Target, a GST C-terminal domain-containing protein from Ktedonobacterales: MDFEQGYRLTRQAWIDGVKAFHPTPKEAYILPWEKMSSWEQEAVKALYQHVRNIILPGLKEDIRISPEHGGYLVCSIWNVLMFQLLRDPKPSYVKHFNELDEWQQKTDIKMFEAIEATVLQEISLQR

Starting binder, a nanobody (VHH): QVQLQESGGGLVQPGGSLRLSCAASGTIPSFSLLGWYRQAPGKERELVASILIEEFAKYAESVEGRFTISRDNVKNTLYLQMNSLKPEDTAMYYCRDLRDRSWGQGTQVTVSS

Predicted complex (target, then binder):
Amino acid sequence: MDFEQGYRLTRQAWIDGVKAFHPTPKEAYILPWEKMSSWEQEAVKALYQHVRNIILPGLKEDIRISPEHGGYLVCSIWNVLMFQLLRDPKPSYVKHFNELDEWQQKTDIKMFEAIEATVLQEISLQR
Amino acid sequence: QVQLQESGGGLVQPGGSLRLSCAASGTIPSFSLLGWYRQAPGKERELVASILIEEFAKYAESVEGRFTISRDNVKNTLYLQMNSLKPEDTAMYYCRDLRDRSWGQGTQVTVSS
Repeated sequence: MDFEQGYRLTRQAWIDGVKAFHPTPKEAYILPWEKMSSWEQEAVKALYQHVRNIILPGLKEDIRISPEHGGYLVCSIWNVLMFQLLRDPKPSYVKHFNELDEWQQKTDIKMFEAIEATVLQEISLQR
Repeated sequence: QVQLQESGGGLVQPGGSLRLSCAASGTIPSFSLLGWYRQAPGKERELVASILIEEFAKYAESVEGRFTISRDNVKNTLYLQMNSLKPEDTAMYYCRDLRDRSWGQGTQVTVSS
């Protein structure tokens, strides 16, 4: 299964969310896919795959989780990935969803919505 | 809530072409999953094409290679270019965000000799 659409759209949703919601966005926050380090690319790929696998059974039955809970899911999976991929992640990389600044909460929700839209497109024409 | 309005249908001979338009009342969000459905008489509505961004369009097998879905985010418009039309393409065509539950009036496409 080719997940390239999913993880590229996940990265684009992060970029779009930072541009839309962050009060003072930095260029380092929004590097395009090709300029990301390999470990960051692997984290985004894994994030997409885990969220997809969790929501796919429900979406096939027309059951959706709320966008807010989707943001919580994205944040939780990202935190697990940070501990897997970094020896000693900074505390700011592993905050719980409710401790995040508003711009980051909204951005995580946007990432979930992009992942969900990709999964919906995947299944909508297979029947 | 963005409202979508279909247009561009008509009567065309087999082998002909039409371009359908779907105008939005406001800005369409970047990650809206947009699509064209059709409904022939006595049949259920079916999805024929969907698009997230220009690179990520998908098609039903029955129209692949003949139909092209596209979106113009500046004009807030979704398009369906239909080429090599066949009588079985005769239907009322609807555009929608696939996450929405409402339908517009649609635009009729009739393919006959």

The site lay mainly on two helical stretches of the target, around L9 and from K110 to L125, with R64 in a neighbouring loop. The binder approached it with F31 and L33 of CDR1, framework residue L47, several CDR2 residues between S50 and K58, and R99 of CDR3. Numbering is sequential along each chain and follows no antibody scheme. All structures and binding effects here came from computation rather than measurement.

## Step 1: F31I and R99D

The predicted outcome of F31I with R99D was a large loss of target engagement. Binder F31 had rested against target L9, A13, K110 and A114, while binder R99 had formed a salt bridge with target E116. The variant could not be placed reliably, and the effects of the mutations could not be separated. Neither was kept.

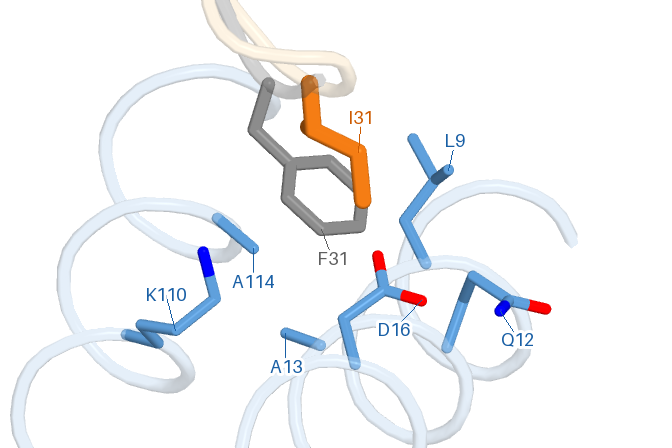
Binder mutation F31I, with the old side chain in gray, the new one in orange, and target residues including L9, A13, K110 and A114 in blue. These views use one predicted model apiece and draw its polar contacts as dashes; the text goes by what most predictions agree on, which may be fewer bonds.

## Step 2: R99N

In this binder, R99N sharply reduced predicted binding. Besides pairing with target E116, the arginine had hydrogen-bonded to the target backbone at E113 and lain against target R64, A117 and L120. Asparagine gave no dependable pose, perhaps being too short to span that surface. The starting design remained the running best.

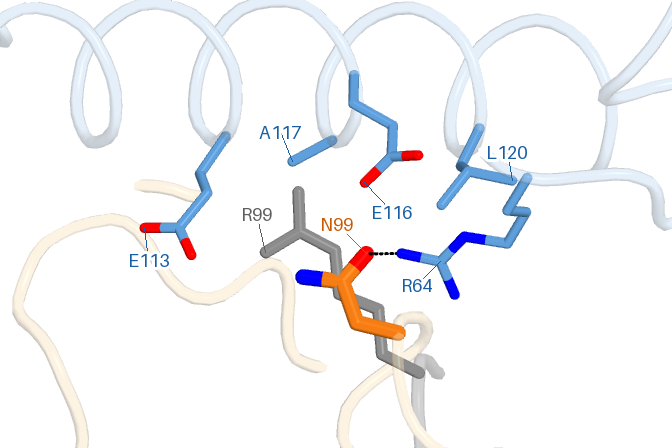
Binder mutation R99N beside target R64, E113, E116, A117 and L120.

## Step 3: L98Y

With L98Y present, the binder's hold was predicted to loosen greatly. This CDR3 leucine had only grazed target S124, so lost contact hardly explained the result. A bulky ring may have crowded the interface or disturbed the loop, but there was no reliable pose to check. Leucine stayed.

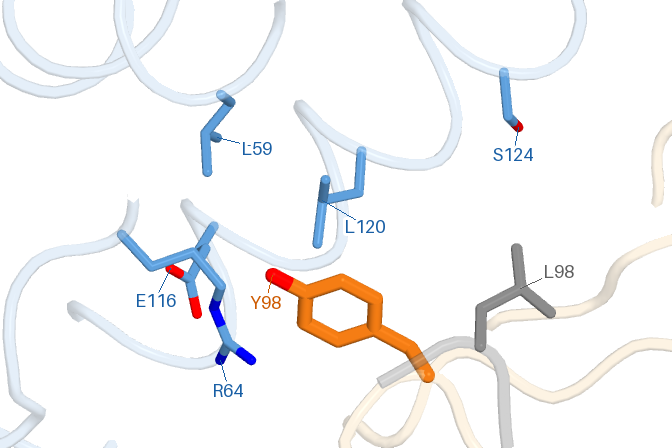
Binder mutation L98Y with target L59, R64, E116, L120 and S124.

## Step 4: R99Y

In the R99Y variant, modelled recognition of the target was far poorer. No convincing bound arrangement emerged. Tyrosine is large but neutral and stiff, and probably could not follow arginine's path along target L120 toward E113 and E116. The mutation was dropped.

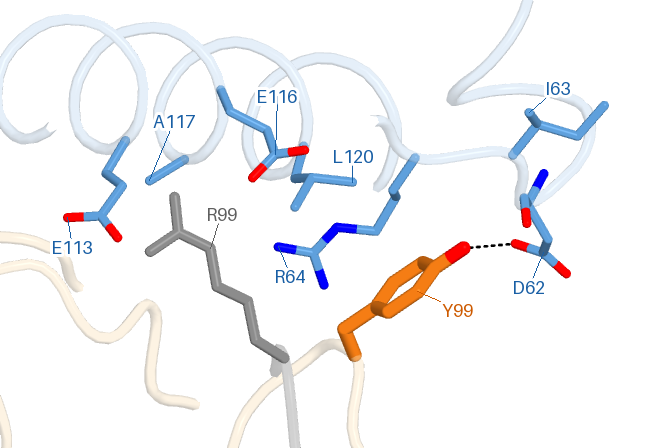
Binder mutation R99Y near target loop residues D62 to R64 and helix residues E113, E116, A117 and L120.

## Step 5: R101K

The computed outcome of R101K for target engagement was essentially no change. Binder R101, in CDR3, had made no lasting contact, whereas lysine formed a salt bridge with target D62. Elsewhere, binder L52 lost touch with target T118. The new charge pair brought no evident net benefit, and the starting design stayed the running best.

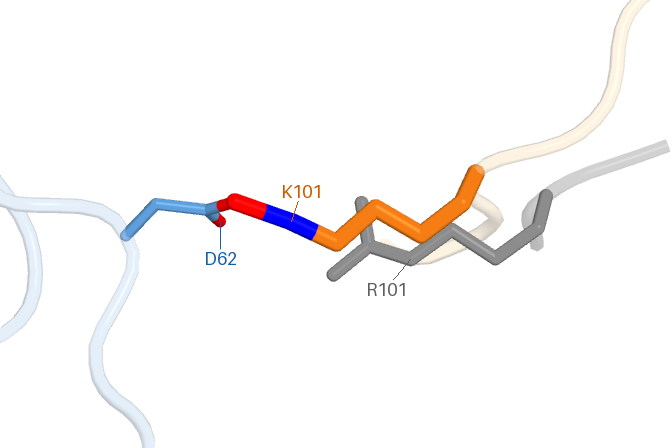
Binder mutation R101K with target D62.

## Step 6: S50Y and R99D

Together, S50Y and R99D greatly reduced predicted binding. The small binder S50 had hydrogen-bonded to target Q121, where tyrosine may not have fitted, and aspartate at binder position 99 would have brought negative charge toward target E116. Both explanations remained inferences, since the pair gave no trustworthy pose. It was discarded.

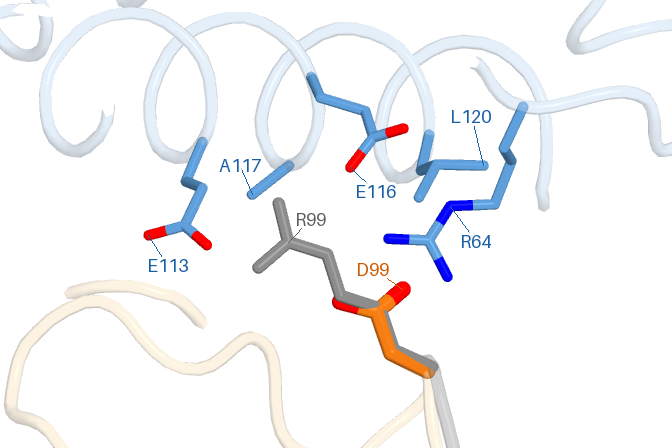
Binder mutation R99D, with the variant laid onto the earlier design's pose, near target R64, E113, E116, A117 and L120.

## Step 7: L52I

With L52I in place, the binder's hold was predicted to tighten. The CDR2 leucine had sat against target A117, T118 and Q121. Isoleucine kept those neighbours and also reached target L9. Branching closer to the backbone apparently let an equally large hydrophobic side chain bridge both helical stretches. This variant became the running best.

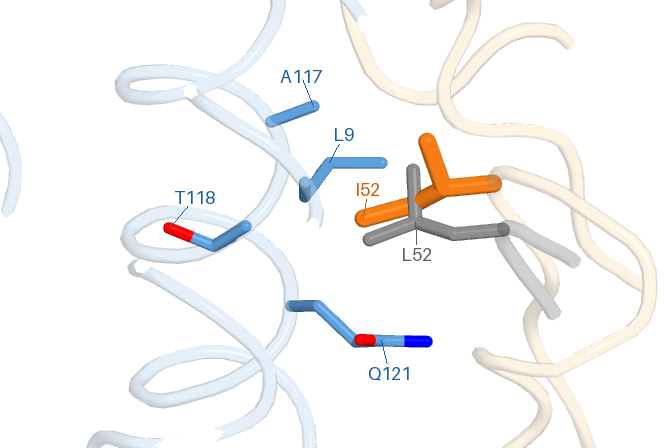
Binder mutation L52I among target L9, A117, T118 and Q121.

## Step 8: I52M

In the I52M variant, predicted recognition was far poorer than in the running best. Isoleucine had fitted between target L9 and the helix bearing A117, T118 and Q121, while methionine left the binder without a credible placement. Hydrophobicity alone seemed insufficient, with a compact, branched shape likely mattering too. I52 was retained.

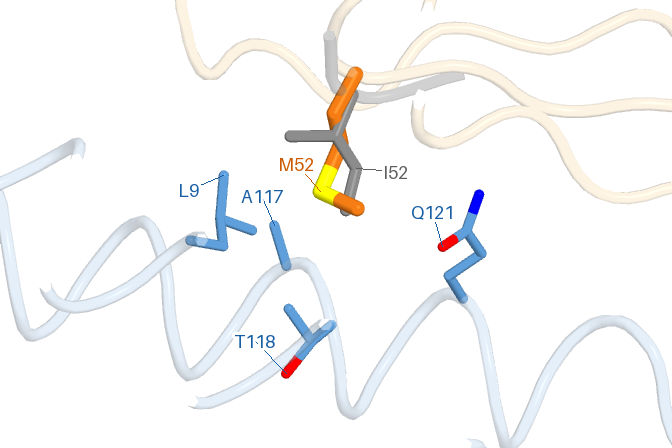
Binder mutation I52M among target L9, A117, T118 and Q121.

## Step 9: S30Y and L33F

The modelled outcome of S30Y with L33F was a large loss of engagement. In CDR1, S30 had just brushed target K110, and L33 had leaned on target L120 and Q121. The added rings may have overfilled this side of the interface, but the pose was uncertain and neither mutation was tested alone. Both were dropped.

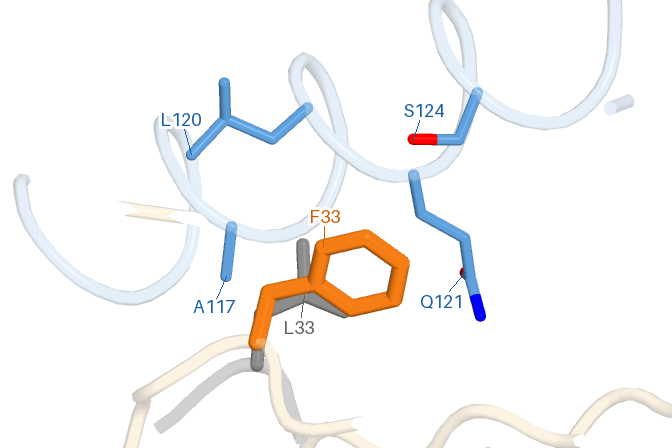
Binder mutation L33F facing target A117, L120, Q121 and S124.

## Step 10: F56L and K58H

In this binder, F56L with K58H reduced computed binding. In CDR2, L56 preserved phenylalanine's contacts with target Q5 and L9 and its backbone hydrogen bond to target Q121. Binder H58 stayed against target Q121 and L125, as lysine had, and added a hydrogen bond to Q121.

Elsewhere, binder S30 gained a hydrogen bond to target K110, but binder L47 parted from target L125 and binder R99 from target A117. The lost packing may have outweighed the new polar contacts. The pair was not carried forward.

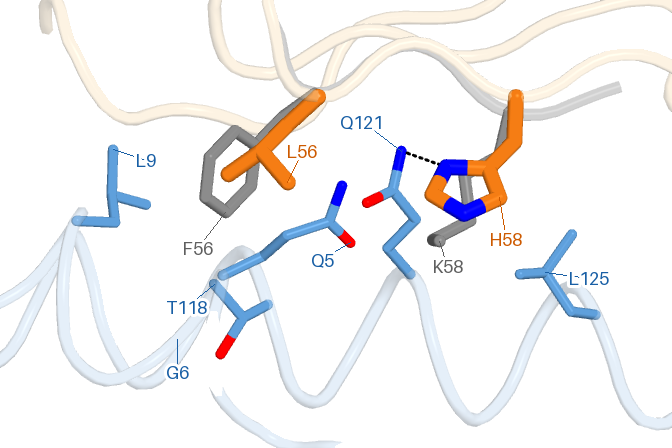
Binder mutations F56L and K58H with target residues including Q5, L9, Q121 and L125.

## Step 11: R99K

With R99K present, the hold on the target was predicted to loosen. Lysine still lay along target L120 and the like-charged R64, but lost the salt bridge to target E116, the backbone hydrogen bond to E113 and the contact with A117. Positive charge alone apparently could not replace arginine's broad, hydrogen-bonding tip. R99 stayed.

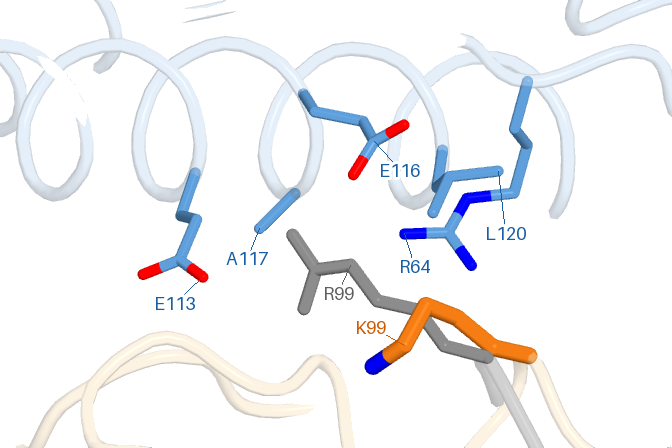
Binder mutation R99K beside target R64, E113, E116, A117 and L120.

## Step 12: R99Q

In the R99Q variant, computed recognition was poorer. Glutamine kept contact with target R64 and L120 and removed the like-charge pairing with R64. However, it offered target E116 a hydrogen bond in place of a salt bridge, and no longer engaged E113 or A117. Relief of repulsion seemingly did not cover those losses, and the mutation was dropped.

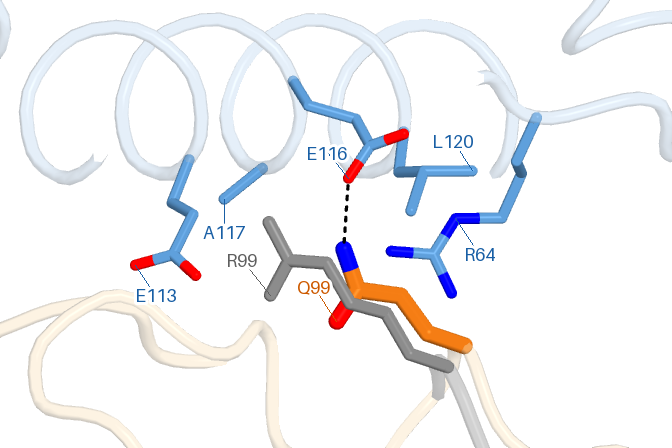
Binder mutation R99Q beside target R64, E113, E116, A117 and L120.

## Step 13: L33M

The predicted outcome of L33M was a large loss of engagement. Leucine had met target L120 and Q121, whereas the methionine variant had no well-defined position on the target. The longer side chain may have lacked room against the helix. The running best was unchanged.

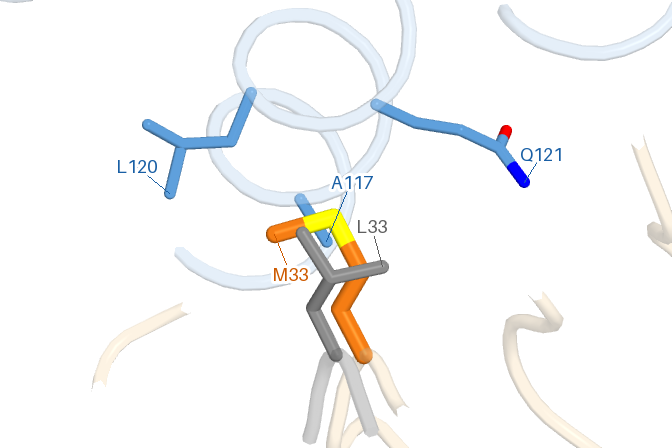
Binder mutation L33M facing target A117, L120 and Q121.

## Step 14: R99H

In this binder, R99H reduced predicted binding. Histidine retained contact with target R64 and L120 but gave up the interactions with target E113, E116 and A117. Being shorter and mostly neutral, it probably suited this acidic patch less well. Arginine was kept.

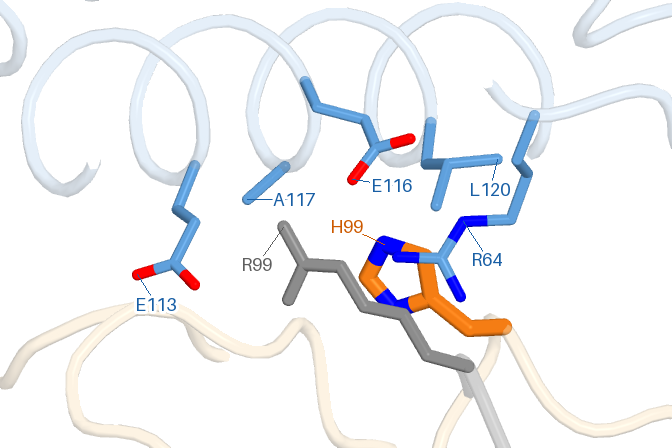
Binder mutation R99H beside target R64, E113, E116, A117 and L120.

## Step 15: L33A

With L33A in place, the modelled hold tightened. Alanine exchanged leucine's contacts with target L120 and Q121 for contact with target A117, which binder R99 no longer touched. Binder F31 also reached target Q12, and binder S50 settled against target Q121. Removing bulk may have let the neighbouring residues seat better. The running best now carried L33A and L52I.

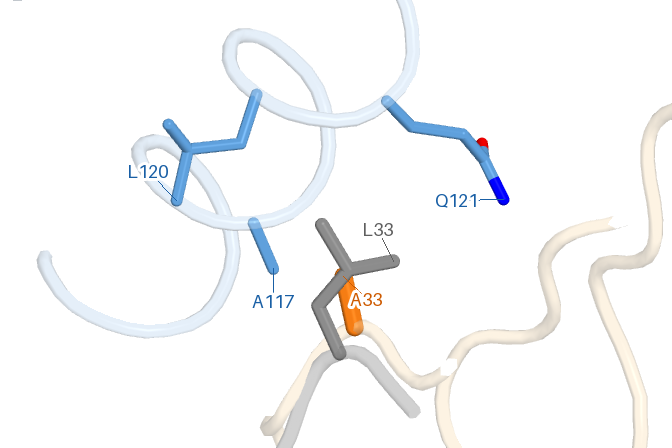
Binder mutation L33A facing target A117, L120 and Q121.

## Step 16: F31I

In the F31I variant, predicted recognition was poorer. Phenylalanine had spread across target L9, Q12, A13, D16, K110 and A114, of which isoleucine reached only A13 and A114. Binder R99 also lost its hydrogen bond to target E113 and salt bridge with E116. The ring appeared to cover a patch too broad for isoleucine, and F31 stayed.

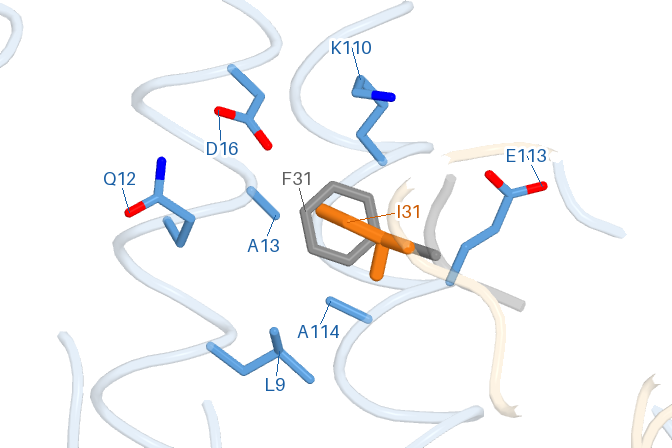
Binder mutation F31I with target residues including L9, Q12, A13, D16, K110 and A114.

## Step 17: F56L and D100Y

The computed outcome of F56L with D100Y was improved engagement. Binder L56 gave up phenylalanine's contact with target R8 but kept Q5, L9 and the backbone hydrogen bond to target Q121. In CDR3, D100 had made no stable contact, and Y100 only skimmed target R64.

Binder R101 came to rest on target D62. Meanwhile, binder S50 lost its packing and backbone hydrogen bond with target Q121, and binder R99 lost its hydrogen bond to target E113. These mixed changes did not clearly explain the gain, and neither mutation could be credited alone. Both joined the running best.

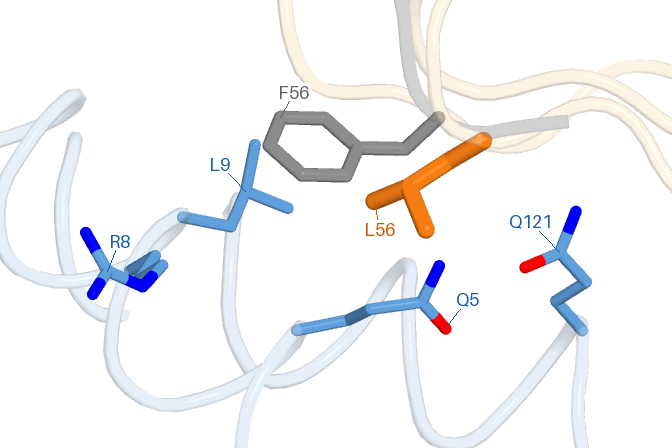
Binder mutation F56L with target Q5, R8, L9 and Q121.

## Step 18: I52L

In this binder, the reversion I52L sharply reduced predicted binding. Leucine still met target A117, T118 and Q121 but no longer reached target L9. Binder I53 also lost contact with that residue, and binder K58 lost a hydrogen bond to target Q5. This supported the inference that isoleucine helped seat CDR2 across both helical stretches. I52 was retained.

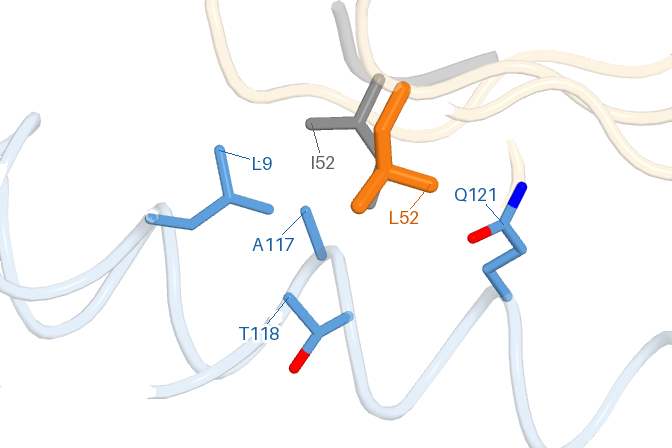
Binder mutation I52L among target L9, A117, T118 and Q121.

## The overall best design

The best design came from step 17 and carried L33A, L52I, F56L and D100Y. It was predicted to bind far better than the starting design, with a confidently modelled interface.

Final sequence: QVQLQESGGGLVQPGGSLRLSCAASGTIPSFSALGWYRQAPGKERELVASIIIEELAKYAESVEGRFTISRDNVKNTLYLQMNSLKPEDTAMYYCRDLRYRSWGQGTQVTVSS

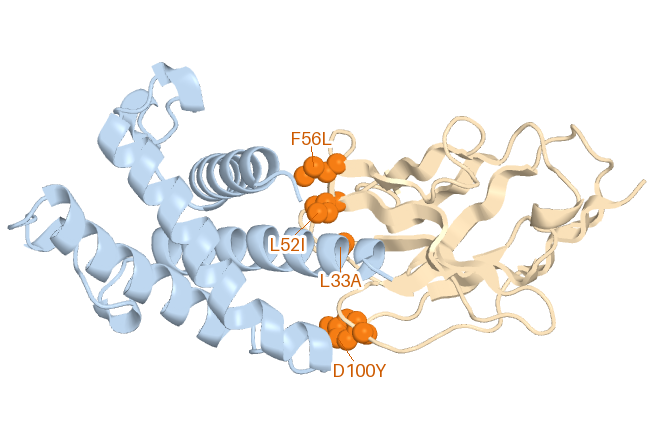
The whole final complex, with the target in pale blue, the binder in pale orange and the side chains that differ from the start as orange spheres.

## What this target wanted from a binder

The predictions favored a closely fitted hydrophobic surface spanning target L9 and the helix around A114 to Q121. On the binder, this meant a broad aromatic ring at 31, isoleucine at 52 and a small side chain at 33. Leucine or methionine at 52 and methionine at 33 fared much worse, suggesting that shape mattered as well as hydrophobicity.

Around that core, binder S50 and the backbone at 56 hydrogen-bonded to target Q121. Binder I53 met target L9, and binder L47 and K58 covered the region around target L125. Leucine at 56 was favored alongside Y100 but not alongside H58, so its own value remained unknown.

At binder position 99, the predictions preferred arginine to every replacement tried, despite the nearby target R64. Its reach toward target E113 and E116 was a plausible reason, although those bonds were absent from the final model. Tyrosine at 98 or 99 was strongly disfavored, as were the paired mutations that put rings at 30 and 33 or at 50. A new salt bridge or hydrogen bond did not by itself ensure better predicted binding, and the gains traceable to single mutations came from reshaping or trimming hydrophobic side chains.